Biochemist: The target is a SixA phosphatase family protein from Thermoproteaceae, and the binder is a nanobody.

Target: MAEVLHSGKARARQTAEIFSRRLGAPVRKVDGLAPNDDPRIWASRAEALAADVMLVGHLPHLSRLASLLLVGDPQREVVKFRYSGVARLERGEAGWRLAWYVTPDIAP

Starting nanobody: QVQLVESGGGLVQAGGSLRLSCAASGFTVENYYMAWYRQAPGKEREWVAAINSIGGSTKYADSVKGRFTISRDNAKNTVYLQMNSLKPEDTAVYYCYVLLETDYWGQGTQVTVSA

Backbone model:
């Protein structure tokens, strides 16, 4: 894991800091992970990344991003997330998949 | 103020070499993922090479593997793209890229490879 990237909102930042310590990976804020940001921003970045990153985001953005990567349509929900959580996305030969999804219950 | 300034482009014959430089200011190149992209006339911009923040691991597009090398000099705060065995297909504007909080792009440097 090269980096843990988060939206900058308190809940996402706290979750990202926990994973940063566990994984020994640097953590930082990036734009494009807010609940209603355009999922095409991170879909484009994800196609270009040379290393694995962890995105700590929010719904509905994370669901729309997964749909855009998996089926090419951010409006077609194919993954139902249940809470603001941490998702690991992997690109394989056949396309993108959600490798795992974790919902740490970290209250402010 | 974040700034990326590319240099080193030019005209070169097929089989030749060029070294592109990306001088960065406003951040420390060592701490961030950085990459080179290129855009040929009439085509979409494509990723070429990247260097990771920690450990400095590198990755290359299949079309340039074995010919191009990305590196950085942390003391000069500069990222390089060494381009060897150049082909006419490598003709493009080459852009330096960093992802900080948001995307930052340089202005680009033209590389032209004649047959």
């Amino acid at each position: 894991m090269a980096e843990v990237l988060h939206s900058g909102k308190a809940r996402a930042r706290q979750t990202a800091e926990i994973f940063s310590r566990r994984l020994g990976a640097p953590v930082r804020k990036v734009d494009g992970l807010a609940p209603n940001d355009d999922p095409r921003i991170w879909a484009s970045r994800a196609e270009a990344l040379a290393a694995d990153v962890m995105l700590v985001g929010h719904l509905p953005h994370l669901s729309r991003l997964a749909s855009l990567l998996l089926v090419g349509d951010p409006q077609r929900e194919v993954v139902k997330f249940r809470y603001s959580g941490v998702a690991r996305l992997e690109r394989g030969e056949a396309g993108w998949r959600l490798a795992w999804y974790v919902t740490p219950d970290i209250a402010p | 103020q974040v700034q990326l300034v590319e240099s080193g482009g030019g005209l070169v014959q097929a089989g030749g070499s060029l070294r592109l430089s990306c001088a960065a200011s406003g951040f420390t190149v060592e701490n961030y993922y950085m990459a080179w992209y290129r855009q040929a006339p009439g085509k979409e911009r494509e990723w070429v090479a990247a260097i990771n923040s920690i450990g400095g691991s590198t990755k290359y597009a299949d079309s340039v593997k074995g010919r191009f090398t990305i590196s950085r000099d942390n003391a000069k705060n500069t990222v390089y793209l060494q381009m060897n065995s150049l082909k006419p297909e490598d003709t493009a504007v080459y852009y330096c890229y960093v992802l900080l909080e948001t995307d930052y792009w340089g202005q680009g440097t033209q590389v032209t490879v004649s047959a």

Where is the site?

Structural biologist: It spans the target's strand residues R28 and K29, loop residues V30 and D31, a helix bearing W42, R45 and A48, and the following loop, with L49 and A50. Numbering is sequential along each chain, without an antibody scheme. All structures and effects on binding here are computed rather than measured.

The nanobody's CDR3, from L99 to D103, hydrogen-bonds to target R28 and D31 and forms salt bridges with K29 and R45. CDR1 and CDR2 reach the loop after the helix.

Biochemist: What does N31->K/A50->W do to the nanobody?

Structural biologist: Predicted binding is greatly reduced. Neither binder N31 in CDR1 nor binder A50 in CDR2 has a steady target contact, yet the variant cannot be placed reliably. Tryptophan might crowd the interface, but the two edits cannot be judged separately.

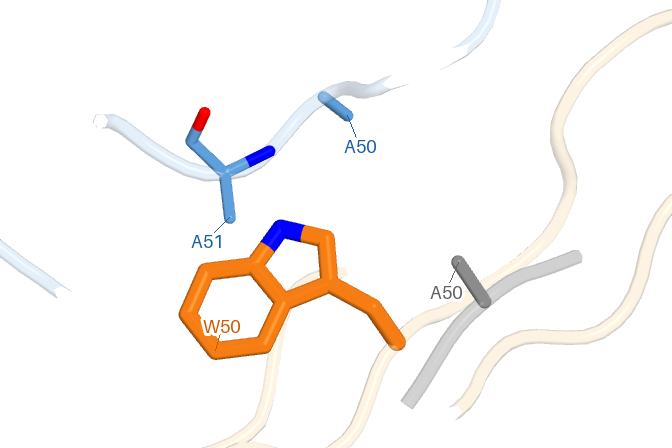
Binder A50->W beside target A50 and A51, with the old side chain gray, the new one orange and target residues blue. Throughout, dashed lines are the polar contacts of just the one model drawn; some don't hold up in repeat predictions, and the text doesn't count them.

Biochemist: And L99->A, in CDR3?

Structural biologist: It ranks far lower. Leucine rests against target W42 and R45 while its backbone hydrogen-bonds to R28. With alanine, no convincing complex emerges, which suggests that the larger nonpolar side chain anchors the loop.

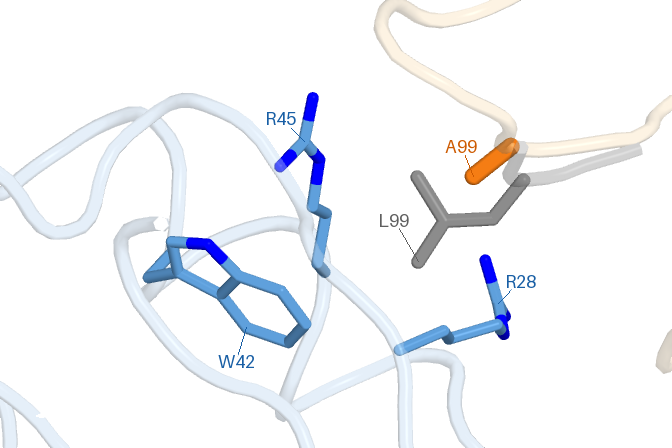
L99->A overlaid on the earlier pose, with target R28, W42 and R45.

Biochemist: What about L99->K?

Structural biologist: That is expected to hurt badly, and the binding mode becomes uncertain. Lysine is long, but its charge probably suits leucine's contact surface poorly. The starting design remains the incumbent.

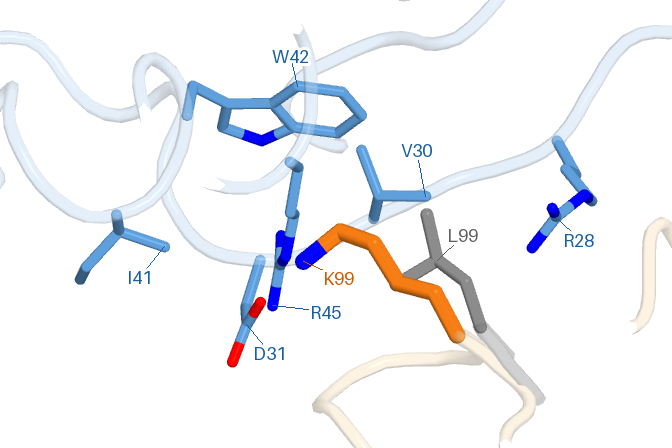
L99->K overlaid on the earlier pose, near target R28, V30, W42 and R45.

Biochemist: How does Y33->E/E101->D fare?

Structural biologist: Predicted binding is improved, making this the incumbent. In CDR1, position 33 still lies against target L49 and A50, but its hydrogen bond moves from the backbone of A48 to that of A50. In CDR3, the shorter D101 keeps the backbone bond to target D31, while losing the K29 salt bridge and the packing against K29 and V30.

Elsewhere, binder N52 meets target A51, binder K59 hydrogen-bonds to the target's L49 backbone, binder I54 shifts from target P26 to A2, and binder Y37 leaves target A48. Neither edit can take sole credit.

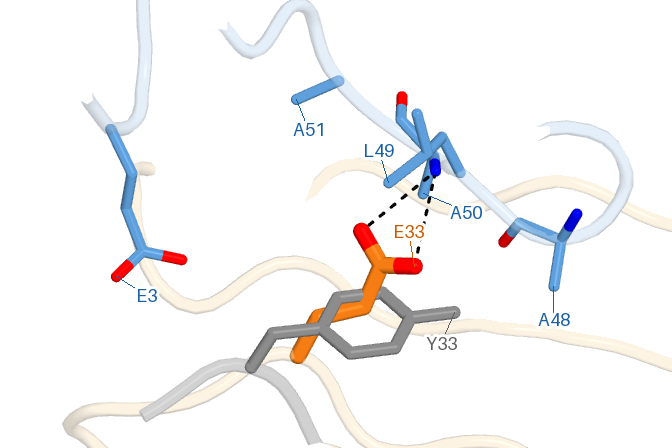
Y33->E with target E3, A48, L49, A50 and A51.

Biochemist: What happens with Y32->M?

Structural biologist: Predicted binding is essentially unchanged. Both side chains lean on target R28 from CDR1, so that contact apparently needs no ring. Y32 stays.

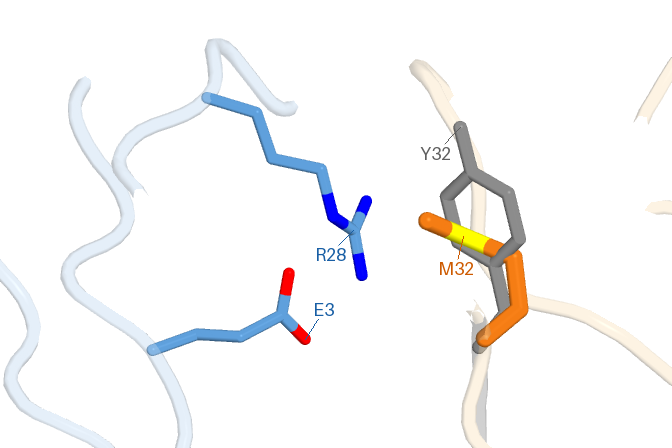
Y32->M with target E3 and R28.

Biochemist: And A50->T in the binder's CDR2?

Structural biologist: It ranks higher and is carried forward. Alanine only grazes target A48 and A50, whereas threonine hydrogen-bonds to the A48 backbone and sits against target A50. A hydroxyl and a methyl group seem well matched to this patch of accessible backbone and small side chains.

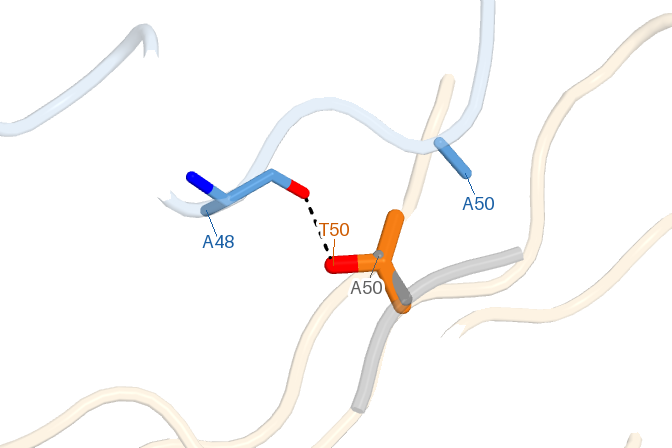
Binder A50->T with target A48 and A50.

Biochemist: What does S57->G do, also in CDR2?

Structural biologist: It is expected to enhance affinity, and joins the incumbent. Serine brushes target A50 and glycine makes no lasting contact, so the contacts don't explain the gain. Glycine may let the loop adopt a more suitable shape.

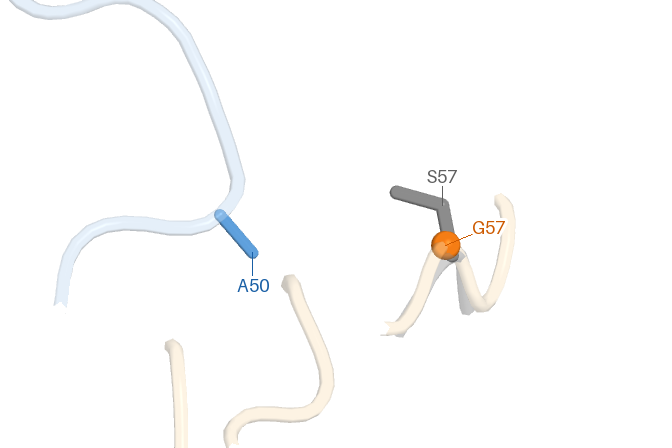
S57->G with target A50.

Biochemist: How about L99->E/D101->E?

Structural biologist: The pair is predicted to destabilize the complex severely. In the incumbent, L99 nestles among target V30, W42 and R45, and D101 shares a backbone hydrogen bond with target D31. The variant has no dependable placement. Burying a carboxylate at 99 is a plausible cause, though that edit isn't isolated.

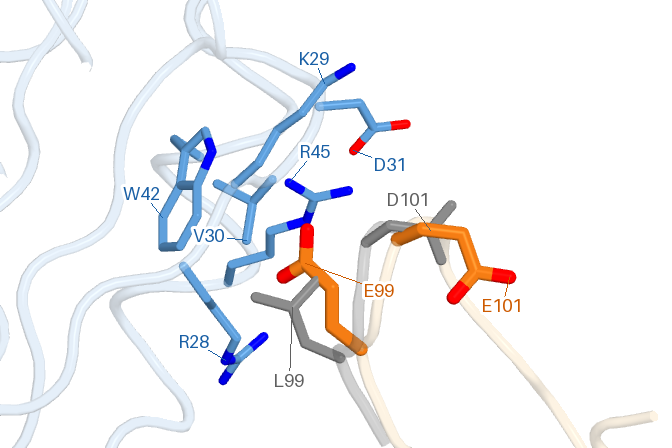
L99->E/D101->E overlaid on the earlier pose, with target K29, V30, D31, W42 and R45.

Biochemist: And E33->I/L99->E?

Structural biologist: This also ranks far lower, with its position on the target unresolved. Isoleucine cannot make E33's side-chain hydrogen bonds, now to the backbone of target A50 and A51, and a charge again replaces the packed leucine. Either edit could contribute.

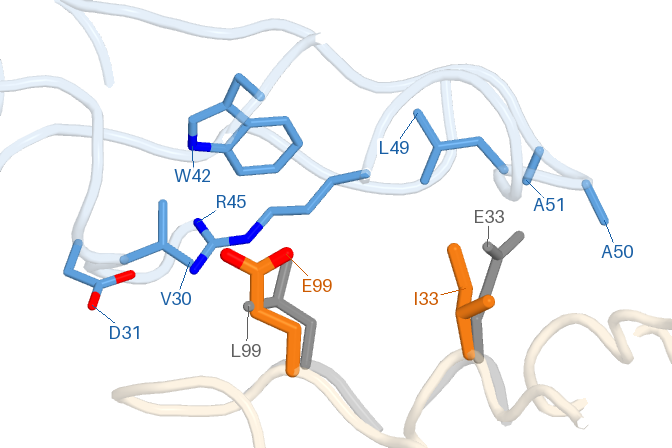
E33->I/L99->E overlaid on the earlier pose, with target V30, W42, R45, A50 and A51.

Biochemist: What about an aromatic residue, L99->Y?

Structural biologist: Predicted binding is sharply reduced. Tyrosine does find contacts, with target L5, R28, W42 and L49, but the backbone bond to R28 and the packing against V30 and R45 disappear. The ring is probably too large to sit as leucine does.

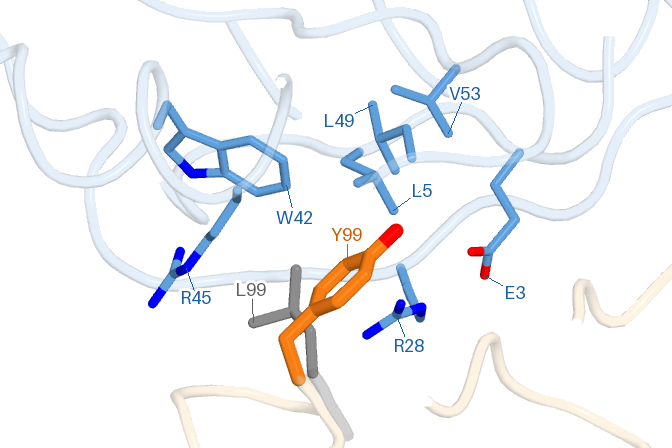
L99->Y with target L5, R28, W42, R45 and L49.

Biochemist: Where does D101->E/T102->S rank?

Structural biologist: About level with the incumbent, which stays. E101 keeps its backbone bond to target D31 and regains the K29 salt bridge and the K29 and V30 packing. However, S102 loses threonine's hydrogen bond to D31, merely skimming it and R45, and binder K59 approaches the similarly charged target R91. These changes may cancel out.

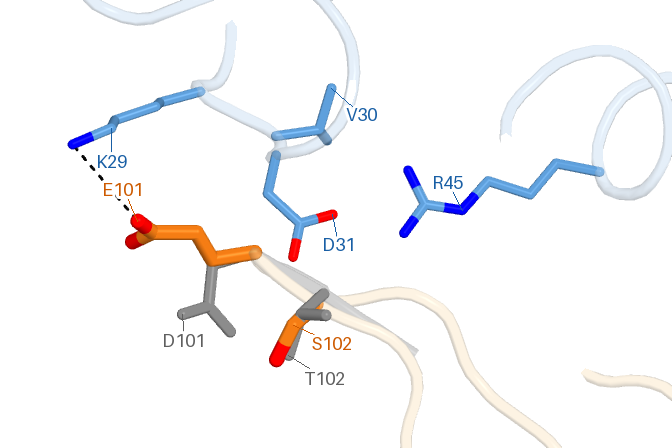
D101->E/T102->S with target K29, V30, D31 and R45.

Biochemist: What does the reversal T50->A do?

Structural biologist: It is expected to reduce affinity greatly. The hydrogen bond to the target's A48 backbone goes, leaving only glancing contact with target A48 and A50. That supports a direct role for the threonine side chain.

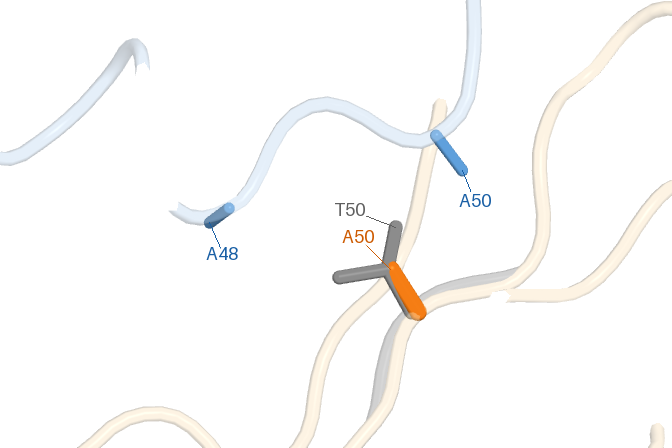
Binder T50->A with target A48 and A50.

Biochemist: And L99->K on the present incumbent?

Structural biologist: It again ranks far lower. Without leucine's fit against target V30, W42 and R45, no reliable arrangement appears. The edits gathered elsewhere evidently don't compensate.

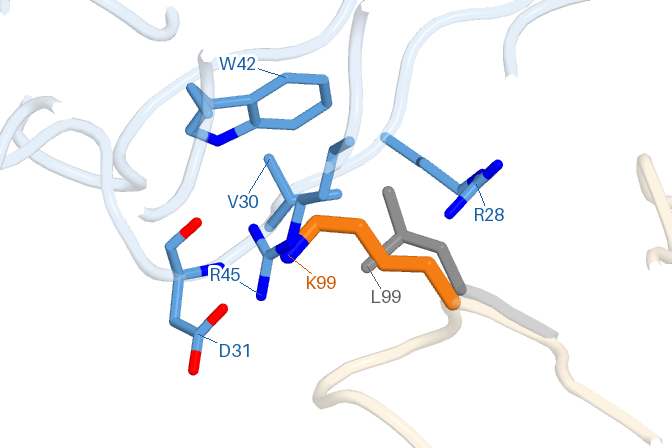
L99->K overlaid on the earlier pose, with target R28, V30, D31, W42 and R45.

Biochemist: What about its neighbor, with L100->F?

Structural biologist: Predicted binding is reduced, so leucine stays. Both residues hydrogen-bond to target R28 through their backbone, and the contacts leave the difference unexplained.

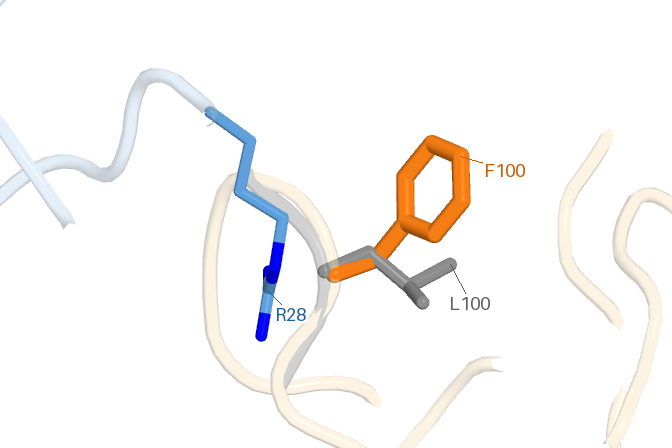
L100->F with target R28.

Biochemist: How does T50->E fare?

Structural biologist: It is predicted to destabilize the complex strongly, leaving no trustworthy binding mode. Threonine probably donates its hydrogen bond to the target's A48 carbonyl. Charged glutamate cannot do that, and may be too long to fit beside target A50.

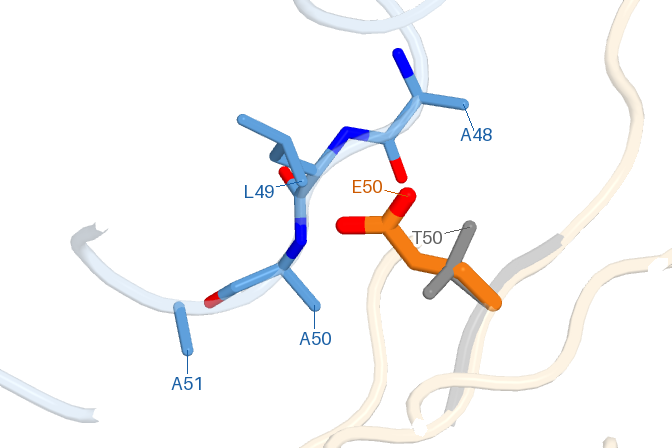
Binder T50->E overlaid on the earlier pose, with target A48, L49, A50 and A51.

Biochemist: And N52->T, in CDR2?

Structural biologist: Predicted binding holds about steady, and N52 is kept. Asparagine by now only lightly touches target A50 and A51. Threonine settles against target A50, with no evident benefit.

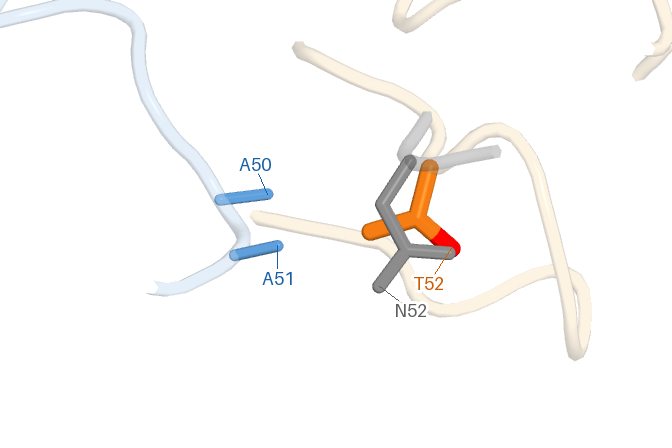
N52->T with target A50 and A51.

Biochemist: What does Y32->F do?

Structural biologist: It ranks about the same, so the incumbent stands. Phenylalanine lies against target R28 as tyrosine does, suggesting that the hydroxyl is dispensable.

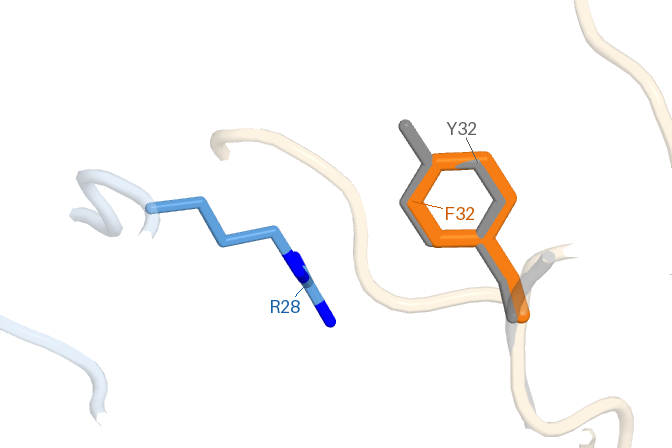
Y32->F with target R28.

Biochemist: Which design is best overall?

Structural biologist: The one carrying Y33->E/A50->T/S57->G/E101->D. It ranks far higher than the start, and its interface is predicted with confidence.

Final nanobody: QVQLVESGGGLVQAGGSLRLSCAASGFTVENYEMAWYRQAPGKEREWVATINSIGGGTKYADSVKGRFTISRDNAKNTVYLQMNSLKPEDTAVYYCYVLLDTDYWGQGTQVTVSA

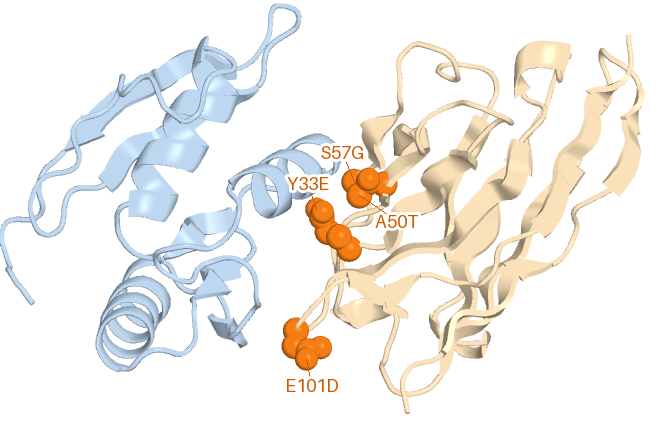
The final complex, with the target pale blue, the binder pale orange and side chains that differ from the start as orange spheres.

Biochemist: So what does this target want from a binder?

Structural biologist: The predictions favor a CDR3 whose backbone hydrogen-bonds to target R28 and D31, with a medium-sized nonpolar side chain, leucine, at 99 against target V30, W42 and R45. Binder T102 adds a hydrogen bond to target D31, and binder D103 a salt bridge to target R45. The salt bridge to target K29 appears optional.

Along target A48 to A51, they favor side chains that hydrogen-bond to the backbone: most clearly the small, polar T50, accompanied by binder E33 and K59. Framework W47 rests against target A48. Glycine is preferred to serine at binder position 57, while 32 accepts tyrosine, phenylalanine or methionine, and 52 asparagine or threonine.

The substitutions they disfavor in the binder are alanine, lysine, tyrosine and probably glutamate at 99, phenylalanine at 100, and alanine or glutamate at 50.